# Reading the interface of a minibinder, side chain by side chain

The starting design is a 70-residue minibinder that rests its helices, loops and a short strand against a largely helical face of its target, a bacterial polymerase beta nucleotidyltransferase domain-containing protein.

Starting design: MDDDLPFTLETAKALLKFLEEIVEEYGEDGKFVLDKLRNPDGTPITMTIDQVKILIEDVKELIEELEEEQ

Target: MRFLSTFEPITHLTLNTALKRGQRLQSFFRKQRVDLVFLHGSLAKDALKPLSDVDIAVLFTTDDYDYKKISEISSKLSKVLNREDIDLAILNHASPLLWMQILCNSKILYCRSQKALKQFRLRAIQKYLATKHLRDTFHHYMEESILRG

Predicted complex (target, then binder):
Amino acid sequence: MRFLSTFEPITHLTLNTALKRGQRLQSFFRKQRVDLVFLHGSLAKDALKPLSDVDIAVLFTTDDYDYKKISEISSKLSKVLNREDIDLAILNHASPLLWMQILCNSKILYCRSQKALKQFRLRAIQKYLATKHLRDTFHHYMEESILRG
Amino acid sequence: MDDDLPFTLETAKALLKFLEEIVEEYGEDGKFVLDKLRNPDGTPITMTIDQVKILIEDVKELIEELEEEQ
């Protein structure tokens, strides 16, 4: 008998499988008023280990969400991906570090529109530039641009 | 909140210049290392030049939108 595992609920989840199964959630995410859903962490690198959490990030269209909506999304993802270990991060109030991690190392599971994705990328770099170190560098470039104007 | 800079036409143009200089400096195969940001495993967070080019197109579109609003 060929048997994947007596622990079939801990399914080997590849990046391609996650992306394909995520396509079943288009209507669900739209109804939940979600702009973007990203796979990140080890799954986005196609290196998910069987016991690692599945790292997923969500950006809601507005800040009008609560624990119930978050729980519904987590539960739906768990069911569709056949994994109980979803680590769901909410981007709306997340740190610039997480935004840049997602910008640089993620795969798109759901995208409401290309406009939403463009706005995400612009907001991510804006948050990064607001840090003290890069903000000082950016102000330097602004001064040169204005003077050459 | 205080960390966010609103985009105006001037700041968008400055951002475009900054991103274009990254592409010139690093070339097609380079990676831009994000200052002082690290993954949990200690490796630097980096941006590929292809990712920088996507941002360049986003900023160009933003500039066009801001110019149309004037």

Binder Leu34, Leu37, Ile45 and Met47 cover a mostly nonpolar patch around target Met100, Cys104 and Tyr128. Binder Phe7 and Leu62 meet target Leu122, while binder Asp58, Glu61 and Glu65 form salt bridges with target Arg121 or Lys118.

All structures and outcomes here come from prediction, with no affinity measured. Each trial makes replacements in the working design, the best binder so far.

## Trial 1

What comes of phenylalanine in place of Leu62, which touches target Leu122, and arginine in place of Glu65, which pairs with target Lys118?

Predicted binding is greatly reduced, and the binder cannot be placed reliably. Arginine may repel the lysine, or the ring may crowd the target's leucine.

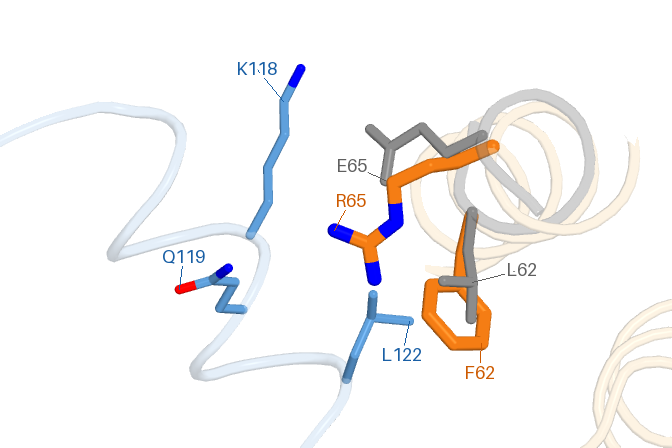
Phenylalanine and arginine (orange) in place of Leu62 and Glu65 (gray), with target Lys118, Gln119 and Leu122 (blue). Dashes in these pictures mark polar contacts in a single prediction; the discussion ignores those that don't recur across predictions.

## Trial 2

Binder Leu55, Leu62 and Glu65 meet target Arg121, Leu122 and Lys118 respectively; binder Asp3 has no steady partner. What follows from glutamate in place of Asp3, phenylalanine in place of Leu55, serine in place of Leu62 and aspartate in place of Glu65?

The calculation strongly disfavors the set and finds no dependable arrangement. Reshaping so much of the second helix plausibly spoils its fit.

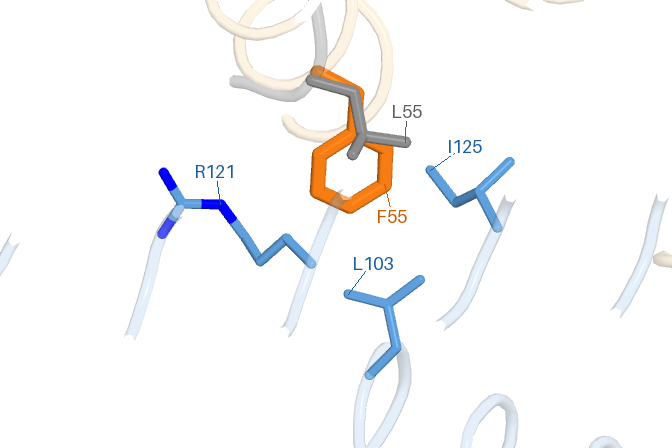
Phenylalanine in place of Leu55, beside target Leu103, Arg121 and Ile125.

## Trial 3

How about tyrosine in place of Phe18, which lacks a steady contact, and histidine in place of Asn39, which grazes target Gln101 and Asn105?

Predicted binding is essentially unchanged, so the starting design stays. The tyrosine reaches target Leu129 and the histidine rests on target Gln101: added contact need not bring a gain.

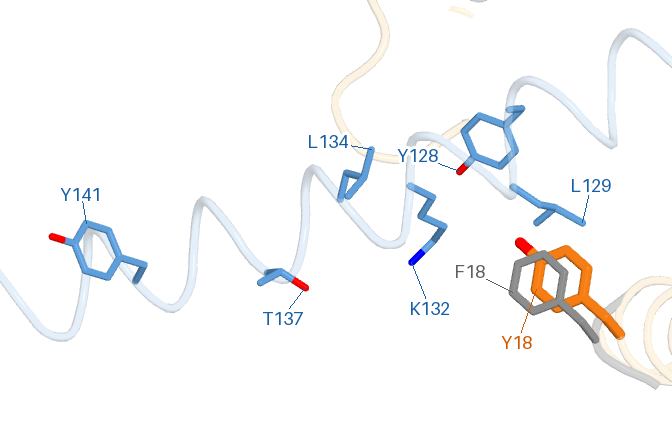
Tyrosine in place of Phe18, with target Tyr128, Leu129 and Tyr141.

## Trial 4

What happens with methionine in place of Phe18, still without a partner, and leucine in place of Ile45, which lies against target Gln101 and Cys104?

Predicted binding is improved, and this becomes the working design. Binder Leu45 keeps the old contacts and adds target Met100, while Met18 finds no steady partner. The binder shifts, bringing its Pro40 to target Gln101 and its Leu55 to target Ile125, and losing a backbone hydrogen bond to target Tyr128. Leucine branches farther from the backbone than isoleucine and may fit better, though neither replacement is tested alone.

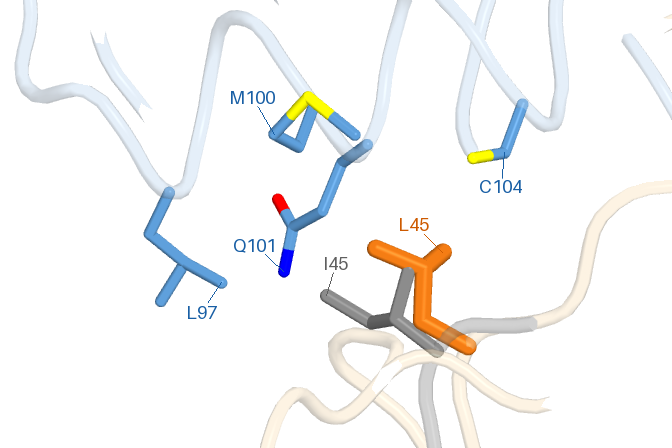
Leucine in place of Ile45, with target Leu97, Met100, Gln101 and Cys104.

## Trial 5

Binder Met1 and Asp2 make no lasting contact, Phe7 touches target Leu122 and Gln126, and Asp35 grazes target Tyr128. What do leucine in place of Met1, lysine in place of Asp2, tyrosine in place of Phe7 and glutamate in place of Asp35 do?

Together they are expected to help, and all are carried forward. Binder Tyr7 keeps the ring's contacts and adds hydrogen bonds to the backbone of the same residues. Binder Leu1 settles against target Lys118, Gln119 and Leu122, with a backbone hydrogen bond to the glutamine. These gains may outweigh the loss of binder Glu65's salt bridge and Met47's contact with target Leu103.

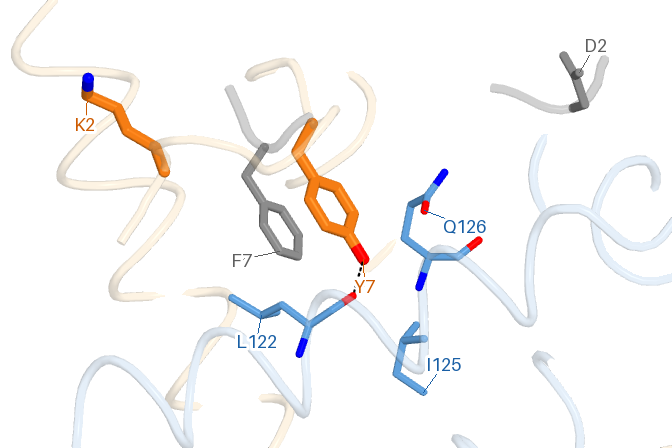
Tyrosine in place of Phe7 and lysine in place of Asp2, with target Leu122, Ile125 and Gln126.

## Trial 6

What of isoleucine in place of Glu35, which brushes target Tyr128 and His133, and glutamate in place of Leu45, which covers target Met100, Gln101 and Cys104?

Predicted binding is sharply reduced. The binder shifts, its Glu45 misses target Met100, its Pro40 leaves target Gln101, and its Ile35 holds nothing. Putting a charge against a largely nonpolar patch is a likely cost.

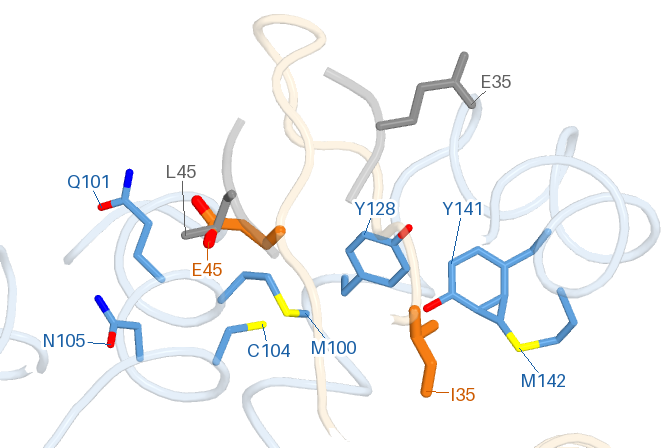
Glutamate in place of Leu45 and isoleucine in place of Glu35, with target Met100, Gln101, Cys104 and Tyr128.

## Trial 7

Binder Leu37 nestles among target Leu97, Met100 and Tyr128, and binder Leu55 lies on target Arg121 and Ile125. How do glutamine in place of Leu37 and aspartate in place of Leu55 fare?

They are expected to hurt badly, and no credible complex emerges. Polar groups are costly to remove from water, which probably makes them poor substitutes for these leucines.

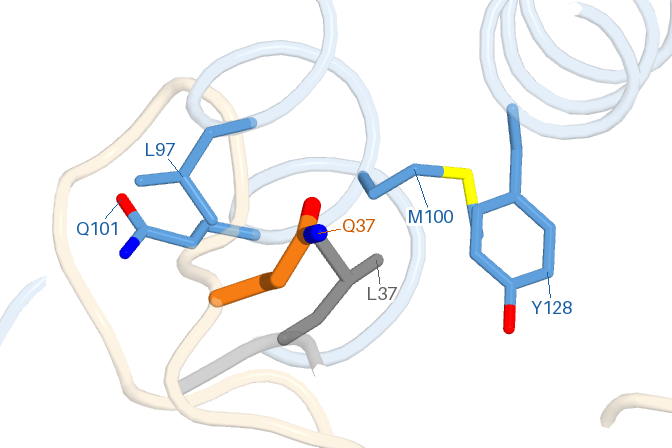
Glutamine in place of Leu37, overlaid on the earlier pose with target Leu97, Met100 and Tyr128.

## Trial 8

What results from alanine in place of Pro6, which touches target Gln126, and leucine in place of Ala14, which touches target Met142?

The pair is heavily disfavored by the calculation, leaving the binder's position uncertain. Losing proline may loosen the loop, or leucine may fit awkwardly; the contacts cannot settle it.

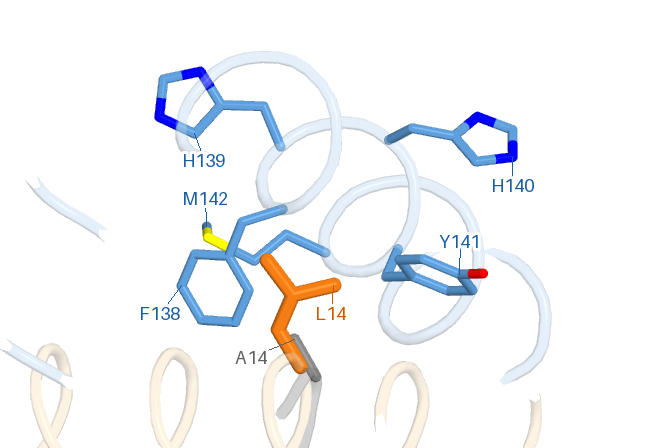
Leucine in place of Ala14, overlaid on the earlier pose with target Phe138, Tyr141 and Met142.

## Trial 9

Binder Met18 skims target Leu129, while binder Leu45 covers target Met100, Gln101 and Cys104. What about leucine in place of Met18 and glutamine in place of Leu45?

Predicted binding is much reduced. Yet the glutamine keeps the same neighbors and the new leucine reaches target Tyr141, so contacts alone do not explain it. As in trial 6, burying a polar group at position 45 may be the cost.

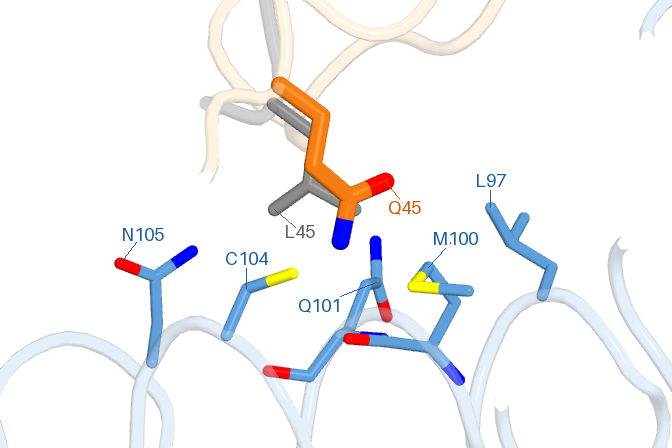
Glutamine in place of Leu45, with target Met100, Gln101 and Cys104.

## Trial 10

Binder Leu1 touches target Lys118, Gln119 and Leu122; binder Leu15 touches target Ile125, Lys17 has no steady partner, and Lys36 grazes target His133. What follows from glycine in place of Leu1, methionine in place of Leu15, and arginine in place of both Lys17 and Lys36?

The calculation disfavors them. The glycine and arginines make no lasting contact, although the methionine adds target Gln126 and binder Glu65 regains its salt bridge. Losing the terminal leucine's packing may matter more.

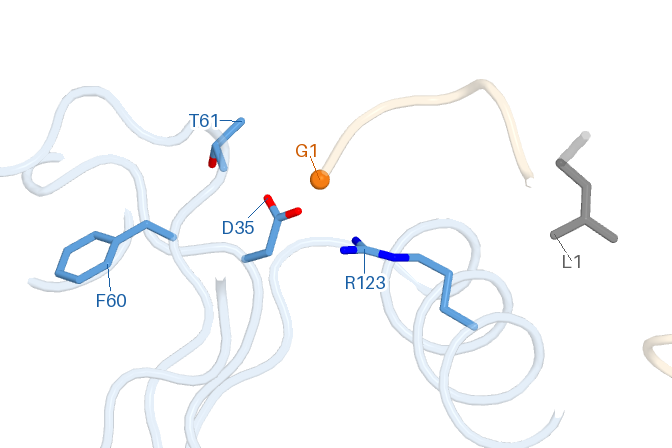
Glycine in place of Leu1, with the old binder overlaid on the new pose and target Asp35, Phe60, Thr61 and Arg123.

## Trial 11

Binder Leu1 and Leu15 sit as before, Glu10 has no steady partner, and Glu35 brushes target Tyr128 and His133. What comes of glutamate in place of Leu1, leucine in place of Glu10, lysine in place of Leu15 and isoleucine in place of Glu35?

Predicted binding is reduced. Binder Glu1 lets go, Lys15 trades target Ile125 for Leu129, and binder Tyr7 loses its hydrogen bond to target Leu122. The isoleucine touches target Lys132 and makes a backbone hydrogen bond to target Tyr128, apparently too little compensation.

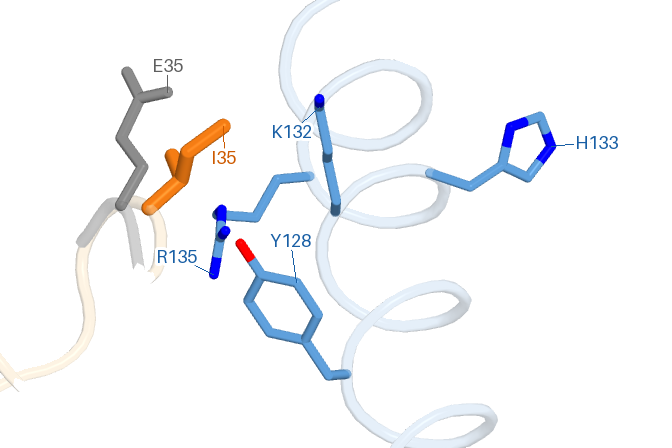
Isoleucine in place of Glu35, with target Tyr128, Lys132 and His133.

## Trial 12

What happens with methionine in place of Leu1, beside target Lys118, Gln119 and Leu122, and phenylalanine in place of Met47, which rests on target Cys104?

This is expected to hurt. The ring adds target Met100, Leu103 and Ile125, but the binder's first residue disengages. That loss recurs in trials 10 and 11, suggesting that Leu1 contributes, without isolating it.

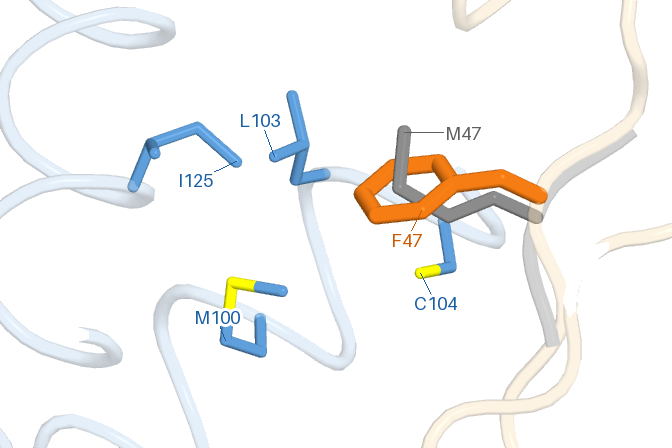
Phenylalanine in place of Met47, with target Met100, Leu103, Cys104 and Ile125.

## Trial 13

Binder Leu5 touches target Leu122 and Arg123, binder Glu10 lacks a partner, and binder Leu55 and Asp58 both meet target Arg121, the aspartate through a salt bridge. How do glutamine in place of Leu5, arginine in place of Glu10, phenylalanine in place of Leu55 and histidine in place of Asp58 fare?

Predicted binding is severely reduced, with no trustworthy placement. Removing the arginine's acidic partner is one plausible cause among several.

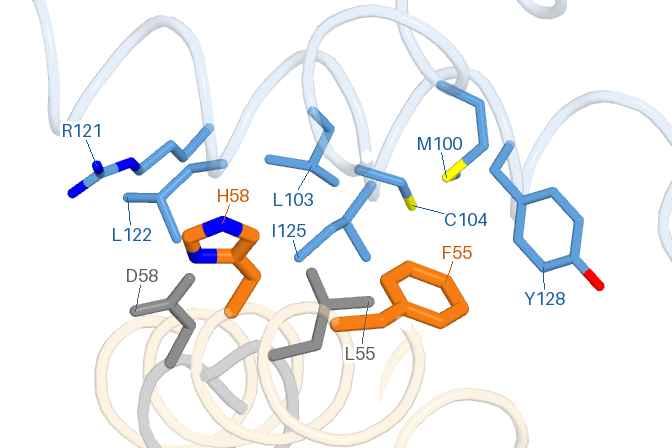
Phenylalanine in place of Leu55 and histidine in place of Asp58, with target Arg121, Leu122 and Ile125.

## Trial 14

What about phenylalanine in place of both Arg38, whose backbone bonds to target Gln101, and Leu55, which lies on target Arg121 and Ile125?

The calculation strongly disfavors this pair. The hydrogen bond survives and binder Phe55 adds target Leu103, so the contacts offer no explanation. Every variant with Phe55 has fared poorly, hinting that the ring is too bulky.

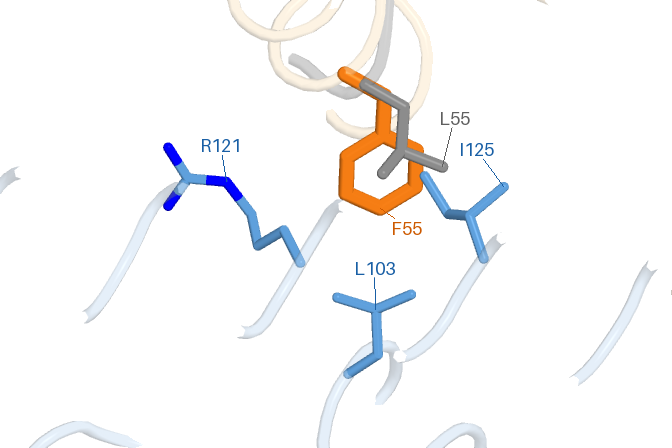
Phenylalanine in place of Leu55, with target Leu103, Arg121 and Ile125.

## Trial 15

Binder Ala14 touches target Met142, binder Lys17 is unengaged, and binder Asn39 and Gln51 hydrogen-bond to target Asn105 and the Cys104 backbone respectively. What do tyrosine in place of Ala14, arginine in place of both Lys17 and Gln51, and serine in place of Asn39 do?

They reduce predicted binding. The tyrosine keeps its neighbor, but the serine loses the hydrogen bond. Binder Arg51 bonds to the backbone of target Leu103, Cys104 and Ser106, yet nears target Lys107, where repulsion may offset the gain.

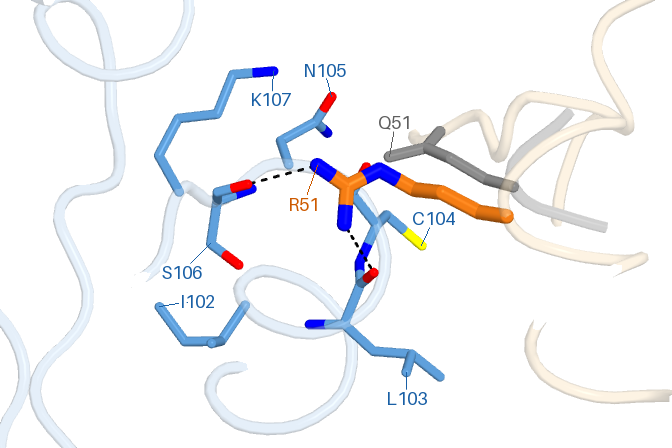
Arginine in place of Gln51, with target Leu103, Cys104, Ser106 and Lys107.

## Trial 16

What results from tryptophan in place of Asp58 and aspartate in place of Glu61, the salt-bridge partners of target Arg121 and Lys118 respectively?

These are expected to hurt greatly, and the modelled binder finds no definite seat. Tryptophan exchanges charge for bulk, and the shorter aspartate may fall short of the lysine.

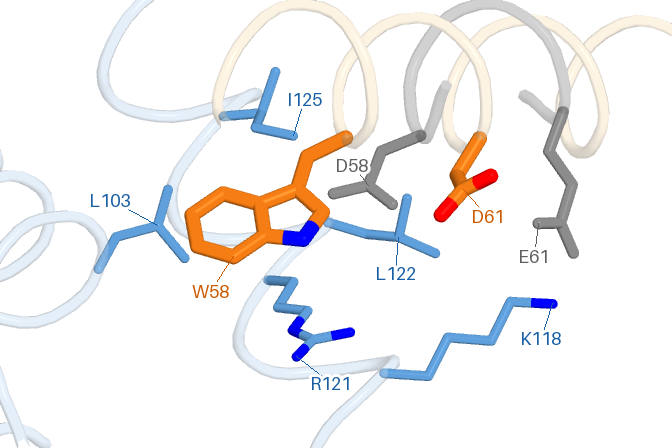
Tryptophan in place of Asp58 and aspartate in place of Glu61, with target Lys118, Arg121 and Leu122.

## Trial 17

Binder Tyr7 holds target Leu122 and Gln126, binder Met18 skims target Leu129, and binder Met47 and Gln51 meet target Cys104. What follows from aspartate in place of Tyr7, leucine in place of Met18, glutamine in place of Met47 and arginine in place of Gln51?

Predicted binding is steeply reduced, and the complex is too uncertain to read. Lost packing at positions 7 and 47 could each contribute.

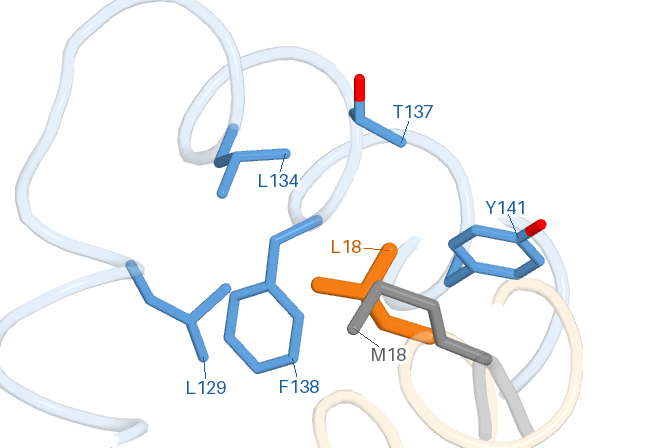
Leucine in place of Met18, overlaid on the earlier pose with target Leu129, Phe138 and Tyr141.

## Trial 18

What of methionine in place of Leu37, amid target Leu97, Met100 and Tyr128, and glutamate in place of Pro40, which rests on target Gln101?

The calculation favors the pair, and both enter the working design. The methionine keeps leucine's neighbors and adds target Pro96, while the glutamate only brushes target Gln101. Binder Leu5, Thr11 and Lys17 gain target Gln119, Met142 and Glu144 respectively, and binder Leu55 leaves target Ile125. A longer, flexible nonpolar chain may suit the patch, though removing proline could also help the loop settle.

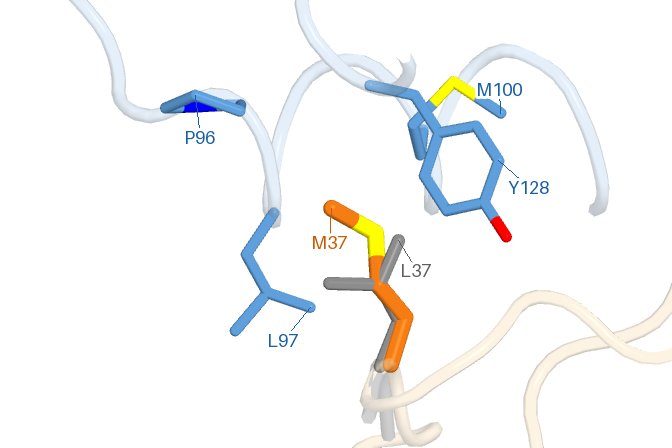
Methionine in place of Leu37, with target Pro96, Leu97, Met100 and Tyr128.

## Trial 19

What happens with glycine in place of Lys36, which touches target His133, and aspartate in place of Asn39, which hydrogen-bonds to target Asn105?

Predicted binding is about the same, and neither replacement is kept. The aspartate retains the hydrogen bond and, with binder Asp41, forms salt bridges to target Lys45. Lost contacts at binder positions 11, 14 and 36 may cancel that gain.

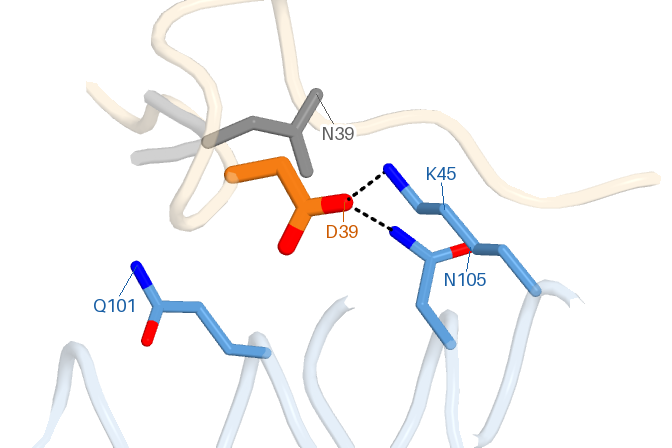
Aspartate in place of Asn39, with target Lys45, Gln101 and Asn105.

## What this target wants from a binder

The best design combines trials 4, 5 and 18. Its predicted binding is greatly improved over the start, and its interface is modelled with confidence.

Final design: LKDDLPYTLETAKALLKMLEEIVEEYGEDGKFVLEKMRNEDGTPLTMTIDQVKILIEDVKELIEELEEEQ

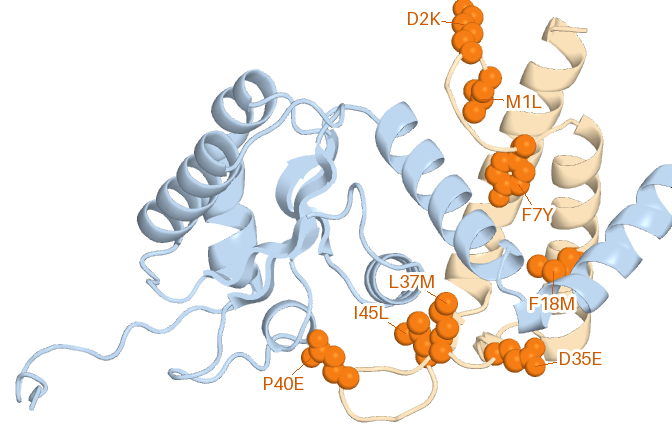
The final complex, with the target pale blue, the binder pale orange and side chains that differ from the start as orange spheres.

The predictions favor nonpolar, nonaromatic side chains over the patch around target Met100, Cys104 and Tyr128, supplied by binder Leu34, Met37, Leu45 and Met47. At its rim, binder Arg38 (through its backbone), Asn39 and Gln51 add hydrogen bonds.

Around target Leu122, the favored design has leucines at binder positions 5 and 62 and a tyrosine at 7 that both packs and hydrogen-bonds. Leucine at position 1 also appears favored, though it makes no steady contact in the final complex. Acidic binder Asp58 and Glu61 answer target Arg121 and Lys118, while the binder's first helix lies along target Ile125, Leu129, Tyr141 and Met142.

The predictions disfavor designs that put polar side chains at binder positions 37 or 45, put phenylalanine or aspartate at 55, or disturb 58, 61 and 62. Because the replacements came in groups, these preferences remain inferences. Overall, the calculation appears to favor matching the target's shape and polarity over simply adding contacts.